Tuning a minibinder against phage T5 protein p142

The target is the tail tube terminator protein p142 of Escherichia phage T5.

Target sequence: MDHRTSIAQAMVDRISKQMDGSQPDEYFNNLYGNVSRQTYKFEEIREFPYVAVHIGTETGQYLPSGQQWMFLELPILVYDKEKTDIQEQLEKLVADIKTVIDTGGNLEYTVSKPNGSTFPCEATDMIITSVSTDEGLLAPYGLAEINVTVRYQPPRRSLRR

Starting minibinder sequence: SEEAYQHMLAFKRMRTYLKAVRAIVRLQKNHPFLKDQVDALLGQLQSLAANEADYTSEQTLAKARSIHRGLQALLRANGDDDGEGDDDN

Folding the sequences together gives this model.
């Protein structure tokens, strides 16, 4: 997998691991692994709550050394369906995702080259850049988006000899 | 791939739903005399979200964008702007 896909998958894996019910003092919700990189219609979702991590816009900044920082947006969609207090439940889910971002260290991932070789990488500087919710107006459904940016560096080019 | 394309359409639709809700909330707060027009568009949005199975992904996105454009037109006609334009991508 390339950098962008591997980073998004690492975020899926972190959300799933942290929100697995083993930390009831830190998280309101257990997702039961209902997290992926796939974005669905409401009617396509079989189990709620559901979380989707998407790959958004990416920008770059060159360093004087010729190295480059890449800033990757990861929009995180949160889907829920509840009868009476969907807005309150949605806010708890949002809070849980923010806890994952705020308390998880650097996001470790692995990149695969086209020849099948792999190397370890790290995305840093995770920042929540925005949160929006449907404010209860789509009941019985709940929908929220949490935008996160991460920084990564492409590996240095090998010199030909 | 067709699967990646369908997920991209779903993502754009969900963002459009959130943009529409943002416009509705702003209109409710700042322009309460428009209640009947805003409630009609909110009803359309709620009906679309509840009946997504009746439409293709392209049709659902087009309907969501049409509702959002209607809400944006109400904002503009009343000298207002929530900073959300049309999303053609």
């Amino acid at each position: 997998m390339d950098h962008r896909t591997s980073i998004a998958q690492a975020m899926v894996d972190r959300i799933s691991k942290q929100m697995d019910g083993s930390q009831p003092d830190e998280y309101f919700n257990n997702l039961y692994g209902n997290v992926s990189r796939q974005t669905y219609k409401f009617e396509e979702i079989r189990e709620f709550p559901y979380v989707a991590v998407h790959i958004g816009t990416e920008t770059g900044q060159y360093l004087p050394s010729g190295q480059q920082w890449m800033f990757l947006e990861l929009p995180i969609l949160v889907y829920d369906k509840e009868k009476t207090d969907i807005q309150e439940q949605l806010e708890k889910l949002v809070a849980d995702i923010k806890t994952v971002i705020d308390t998880g260290g650097n996001l470790e991932y692995t990149v695969s080259k086209p020849n099948g070789s792999t190397f370890p990488c790290e995305a840093t500087d995770m920042i929540i850049t925005s949160v929006s919710t449907d404010e209860g107006l789509l009941a019985p459904y709940g929908l929220a988006e949490i935008n996160v940016t991460v920084r990564y560096q492409p590996p240095r080019r090998s010199l030909r000899r | 791939s067709e699967e990646a394309y369908q997920h991209m359409l779903a993502f754009k639709r969900m963002r459009t739903y959130l943009k529409a809700v943002r416009a509705i909330v702003r209109l409710q707060k700042n322009h309460p005399f428009l209640k009947d027009q805003v409630d009609a568009l909110l009803g359309q949005l709620q009906s679309l979200a509840a009946n997504e199975a009746d439409y293709t992904s392209e049709q659902t996105l087009a309907k969501a964008r049409s509702i959002h454009r209607g809400l944006q037109a109400l904002l503009r006609a009343n000298g207002d702007d929530d900073g959300e334009g049309d999303d053609d991508n």

All structures and outcomes here are computed predictions, untested by experiment.

The first step applies His7Asn/Lys29Arg/Glu52Gln to the starting binder. His7, in helix 1, touches target Gln38, Thr39 and Tyr40, while Lys29 has no regular partner. Glu52, in helix 2, lies against target Lys41 and Phe42. When these mutations are introduced, the predicted complex is slightly weaker, so the start remains the running best. Asn7 hydrogen-bonds to target Arg37 and Thr39, and Arg29 forms a salt bridge with target Glu135. Lost contact with target Tyr40 and Phe42 may outweigh these gains.

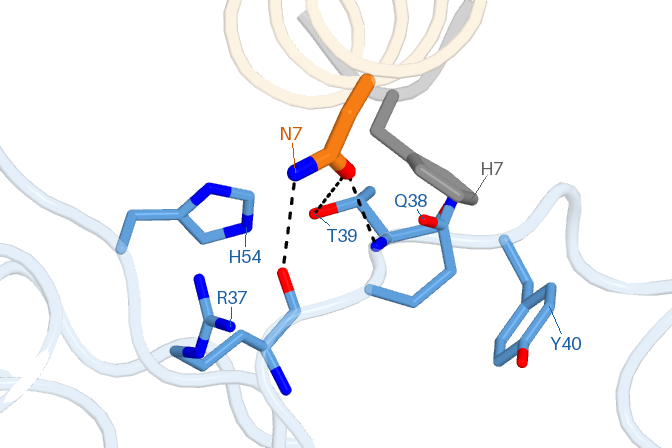
His7Asn, with the old side chain in gray, the new in orange, and target residues including Arg37, Gln38, Thr39 and Tyr40 in blue. Dashes in these pictures mark polar contacts in a single prediction; some don't hold up in repeat predictions, and the text doesn't count them.

Phe11Ile removes a helix 1 ring that rests on target Thr39, His54, Pro75 and Leu77. It seems from the prediction that this variant binds about as strongly as the running best, and it is not kept. Of those partners, Ile11 reaches only His54. New backbone hydrogen bonds to target Glu43 may compensate.

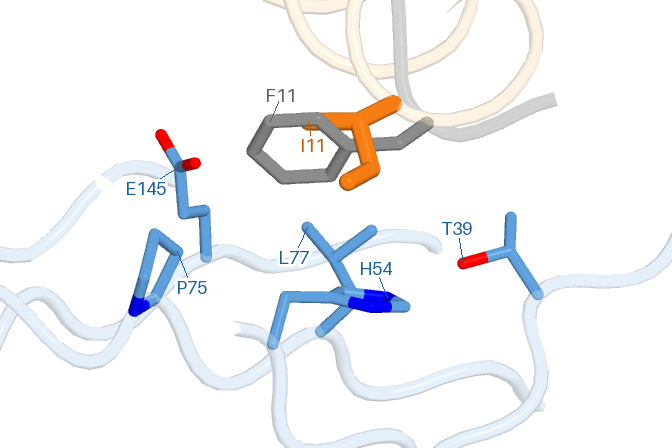
Phe11Ile beside target Thr39, His54, Pro75 and Leu77.

His7Val/Gln46Val/Glu52Leu replaces side chains that hydrogen-bond to the target backbone at Thr39, Leu137 and Phe42, respectively. The predicted consequence is greatly weakened binding, and the set is dropped. The binder cannot be placed reliably, so its new contacts are unknown. Nonpolar side chains cannot make those bonds, a plausible cause.

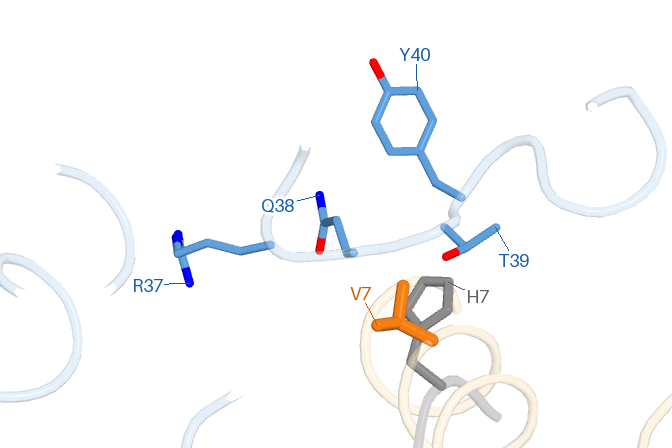
His7Val with target Arg37, Gln38, Thr39 and Tyr40.

Leu18Trp enlarges a helix 1 residue seated against target Thr133, Asp134, Leu143 and Glu145. The computed outcome is a strongly destabilized complex, so Leu18 stays. Trp18 reaches target Leu77, Ser132 and Ala144, but the binder shifts and its His7 loses hold of target Gln38 and Thr39. The ring is probably too large for the original seat.

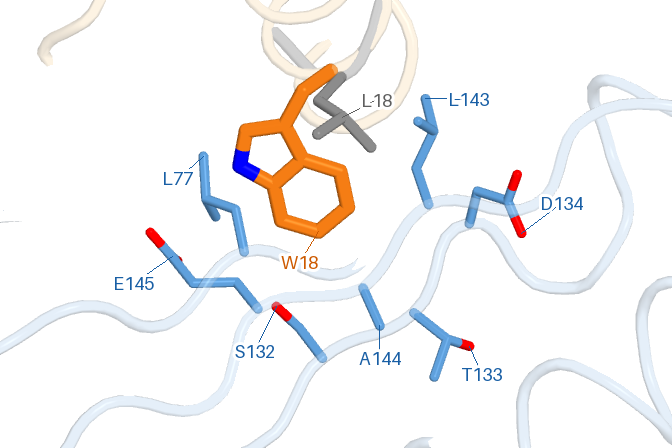
Leu18Trp near target Leu77, Thr133, Leu143 and Glu145, with the old binder superimposed on the new pose.

Ala53His alters a helix 2 residue that touches target Glu43. The variant probably binds about equally well, by prediction, and is set aside. His53 hydrogen-bonds to the same glutamate through its own backbone, which suggests that the larger side chain adds little.

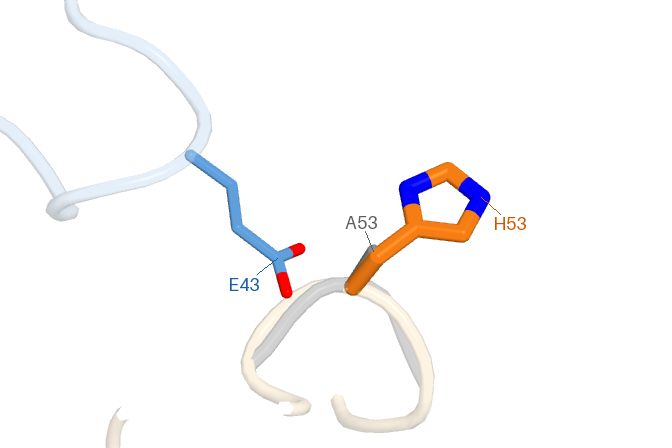
Ala53His beside target Glu43.

Ser57Tyr changes a helix 3 serine that only grazes target Lys41. When it is introduced, the modelled complex is essentially no tighter, and Ser57 stays. Tyr57 leans on target Lys41 and hydrogen-bonds to target Glu44, but binder Arg13 and Met14 lose contact with that lysine. Gains and losses appear to cancel.

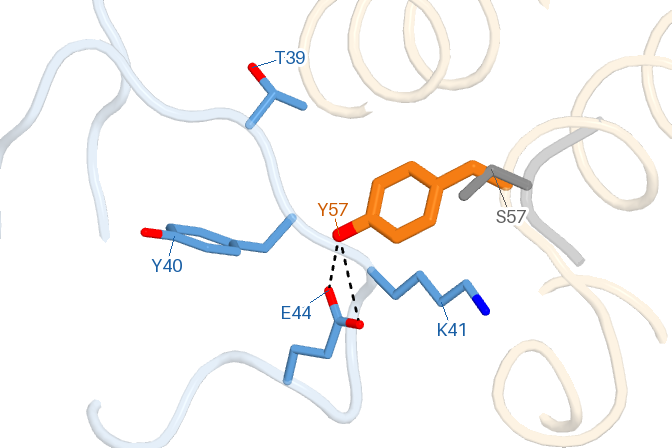
Ser57Tyr near target Lys41 and Glu44.

Phe11His/Met14Leu/Val25Tyr runs along helix 1. Phe11 covers the patch around target Pro75, Met14 touches target Lys41, Phe42, Leu77, Tyr79 and Leu143, and Val25 meets target Glu135. It seems from the model that this variant binds far less strongly than the running best, which stands. His11 hydrogen-bonds to target His54 and Glu145, and Tyr25 to the backbone of target Glu135, while Leu14 misses target Lys41 and Phe42. The new bonds may not repay the lost packing, though no single mutation can be blamed.

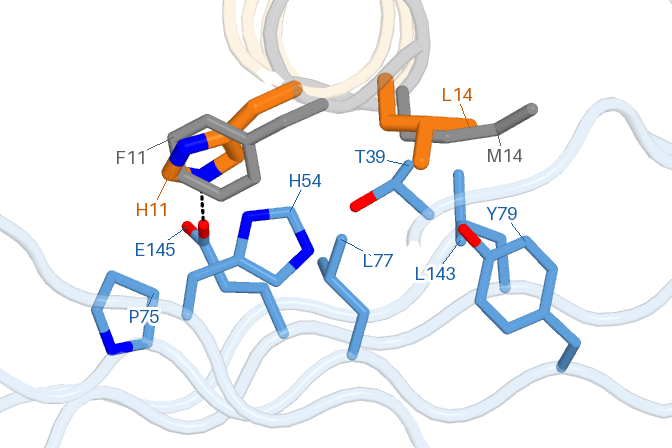
Phe11His/Met14Leu among target His54, Pro75, Leu77, Tyr79, Leu143 and Glu145.

His7Phe/Leu18Tyr/Val25Asp changes the binder's partners for target Gln38, Leu143 and Glu135, respectively. The expected consequence is much weaker binding, and the set is discarded. Phe7 takes over the patch that binder Phe11 had covered, Tyr18 hydrogen-bonds to the backbone of target Leu143 and Ala144, and Asp25 sits near target Glu135. Rearranged packing, bulk at position 18 and repulsion between acids could all contribute.

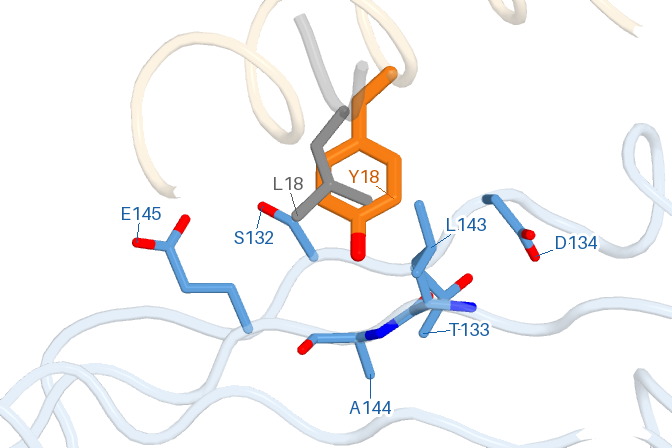
Leu18Tyr beside target Ser132, Thr133, Asp134, Leu143 and Ala144.

His7Gln replaces the histidine that touches target Tyr40 and hydrogen-bonds to target Gln38 and Thr39. The predicted outcome is a more stable complex, and this variant becomes the running best. Gln7 preserves those bonds and rests against target Thr39, while binder Ile24 gains contact with target Leu137. The flexible amide may let the helix settle without sacrificing its polar contacts.

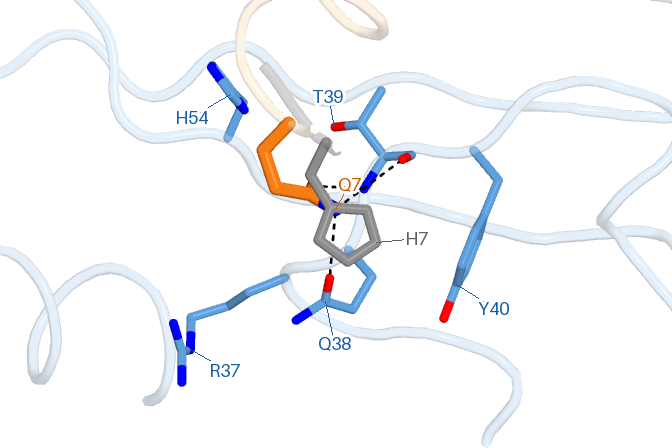
His7Gln near target Gln38, Thr39 and Tyr40.

Glu52Gln, now alone, neutralizes a residue that lies against target Lys41 and Phe42 and hydrogen-bonds to the latter's backbone. The variant probably binds worse, according to the model, so Glu52 stays. Gln52 keeps its own backbone bonds to target Lys41 and Glu43 but loses target Phe42, as does binder Tyr17. A carboxylate, being the stronger hydrogen-bond acceptor, likely secures this region better.

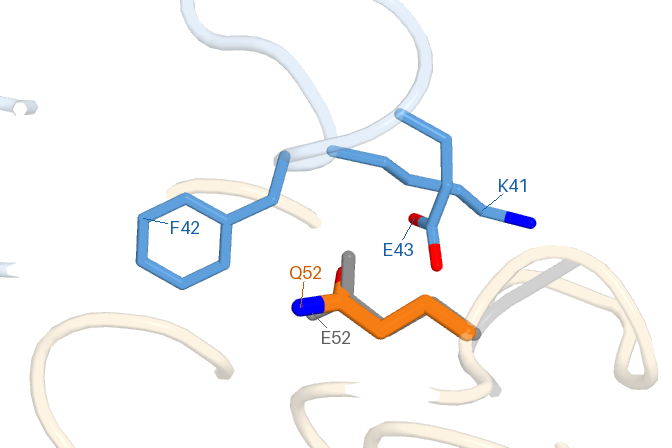
Glu52Gln beside target Lys41, Phe42 and Glu43.

Gln7Asn/Met14Gln/Glu52Gln alters the residues facing target Gln38, Tyr79 and Phe42, respectively. When these are introduced, the computed complex is weaker, and none is kept. Asn7 still hydrogen-bonds to target Gln38, and Gln14 bonds to target Tyr79, but neither Gln14 nor Gln52 touches target Phe42. Given the previous step, Glu52Gln may suffice to explain the loss.

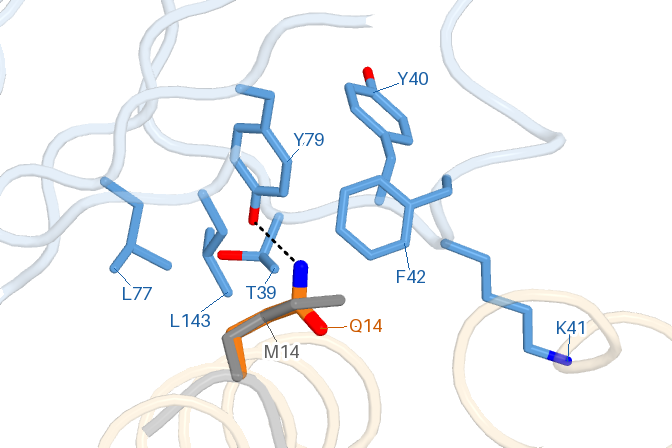
Met14Gln among target Phe42, Leu77, Tyr79 and Leu143.

Arg15Asn replaces a helix 1 arginine that forms salt bridges with target Glu73 and Glu145 and a hydrogen bond with target Asn147. It seems that predicted binding roughly matches the running best, which keeps Arg15. Asn15 hydrogen-bonds only to target Glu145. The salt bridges may be worth little, since pairing charges means stripping water from them.

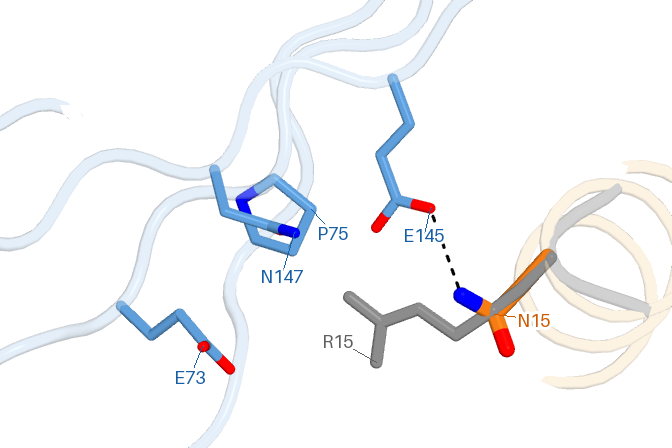
Arg15Asn near target Glu73, Glu145 and Asn147.

Phe11Trp/Ala50Glu/Glu52Trp changes the ring over target His54, Pro75 and Leu77, an alanine that brushes target Glu43 and Tyr141, and the glutamate holding target Phe42. The computed consequence is severely weakened binding, and the running best stands. No trustworthy bound arrangement emerges. Losing Glu52 and adding bulky rings are possible causes, but there are no contacts to confirm them.

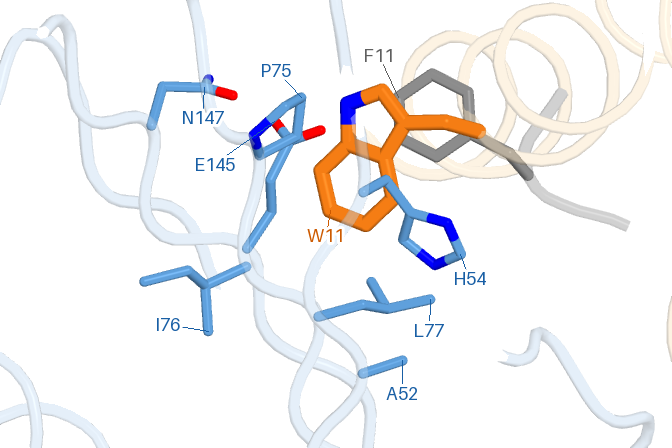
Phe11Trp with target His54, Pro75, Leu77 and Glu145.

Leu45Val shortens a helix 2 side chain that touches target Leu138. The predicted outcome is a complex of essentially unchanged stability, and Leu45 is retained. Val45 still reaches target Leu138, so the extra length appears dispensable.

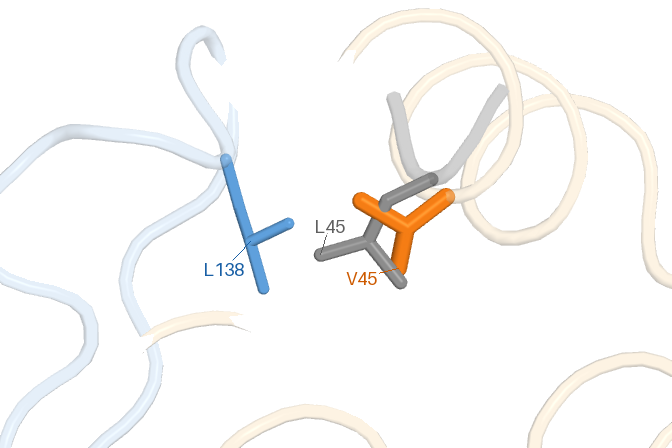
Leu45Val beside target Leu138.

Ala49Val enlarges a helix 2 residue that touches only target Phe42. The variant probably binds better, by prediction, and becomes the running best. Val49 spans target Phe42, Leu138 and Tyr141. Its added methyl groups likely fill a hydrophobic gap that alanine leaves open.

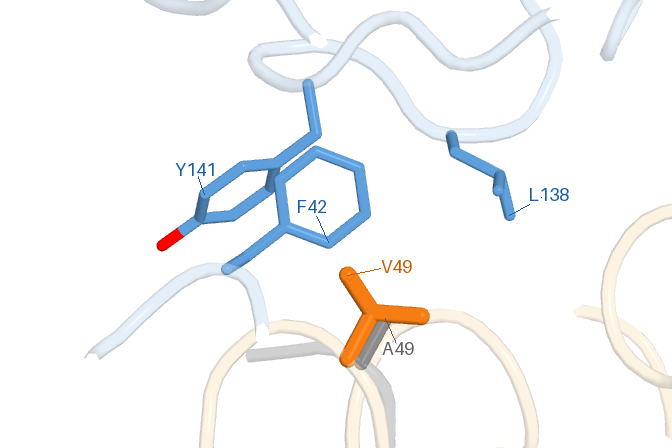
Ala49Val among target Phe42, Leu138 and Tyr141.

Gln7His/Arg13Ile/Gln72Arg restores the histidine facing target Gln38 and Thr39. It also replaces Arg13, which touches target Lys41 and bonds to the backbone of target Tyr40, and Gln72, a helix 3 residue without a lasting target contact. When these are introduced, the predicted complex is tighter, and all are carried forward. His7 and binder Ala10 regain target Tyr40, Ile13 lies against target Lys41, and Arg72 finds no regular partner. Isoleucine may suit the lysine's hydrocarbon stem, but the individual contributions cannot be separated.

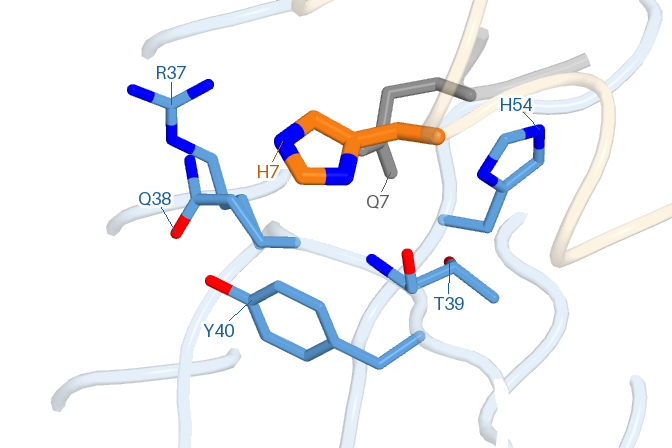
Gln7His near target Gln38, Thr39 and Tyr40.

Met14Tyr/Leu45Arg/Gln46Leu changes the methionine among target Phe42, Leu77, Tyr79 and Leu143, the leucine against target Leu138, and the glutamine bonded to target Leu137. It seems from the model that this variant binds about as strongly as the running best, and it is not adopted. Tyr14 trades target Phe42 for hydrogen bonds to the backbone of target Val78 and Ala144. Arg45 pairs with target Asp134, and Leu46 meets target Leu138 and Tyr141. These gains may merely balance the lost contacts.

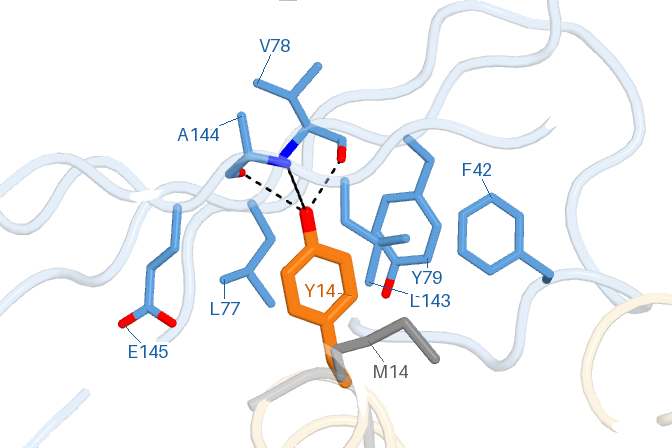
Met14Tyr among target Phe42, Val78, Tyr79, Leu143 and Ala144.

Met14Leu alone puts a branched side chain in that same hydrophobic patch. The expected consequence is preserved binding, and Met14 stays. Leu14 keeps target Phe42, Tyr79 and Leu143 but misses Leu77. Leucine appears adequate here, which suggests that the earlier loss with Phe11His/Met14Leu/Val25Tyr involved the other mutations, although the background differs.

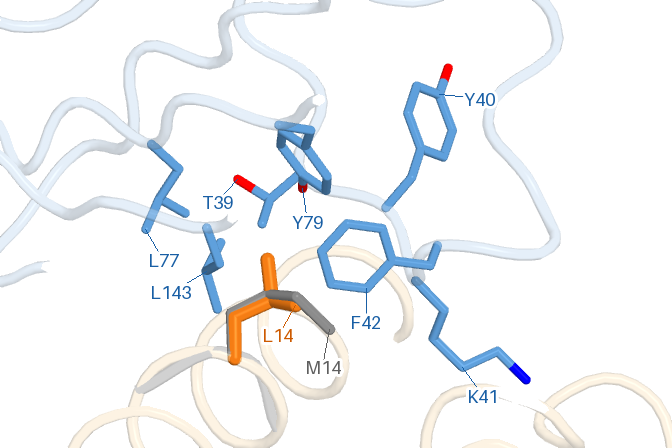
Met14Leu among target Phe42, Leu77, Tyr79 and Leu143.

The overall best design carries Arg13Ile/Ala49Val/Gln72Arg, with position 7 back to histidine. It is predicted to bind far better than the start, and its interface is modelled with confidence.

Final sequence: SEEAYQHMLAFKIMRTYLKAVRAIVRLQKNHPFLKDQVDALLGQLQSLVANEADYTSEQTLAKARSIHRGLRALLRANGDDDGEGDDDN

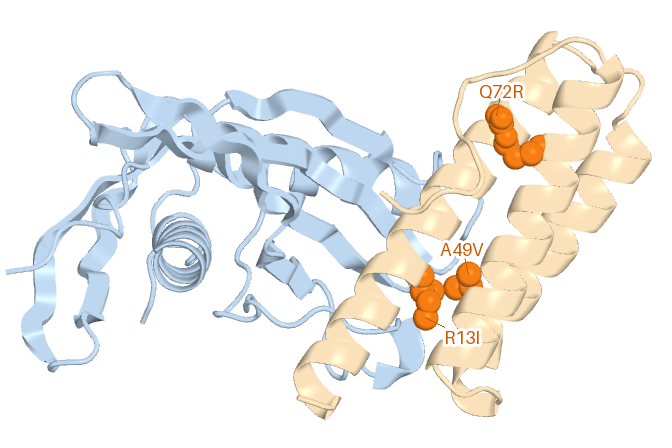
The whole final complex, with the target pale blue, the binder pale orange and the side chains that differ from the start as orange spheres.

Against this target, the predictions favor a hydrophobic binder face with polar anchors. Binder Phe11, Met14 and Leu18 cover the target strands around Leu77 and Leu143, and a small branched residue at position 49 fits among target Phe42, Leu138 and Tyr141. Histidine or glutamine at position 7 holds the target loop at Gln38 and Thr39, while glutamate at 52 holds the backbone of target Phe42. Ile13 and Arg72 are supported only as part of a set. The binder tolerates isoleucine at 11, leucine at 14, asparagine at 15 and valine at 45, without predicted gain.

The predictions argue against large aromatics at binder position 18 and against replacing Glu52, since every variant with either change fares worse. They also disfavor making positions 7, 46 and 52 nonpolar together. What they reward is modest added packing that leaves the hydrogen bonds to the target backbone in place.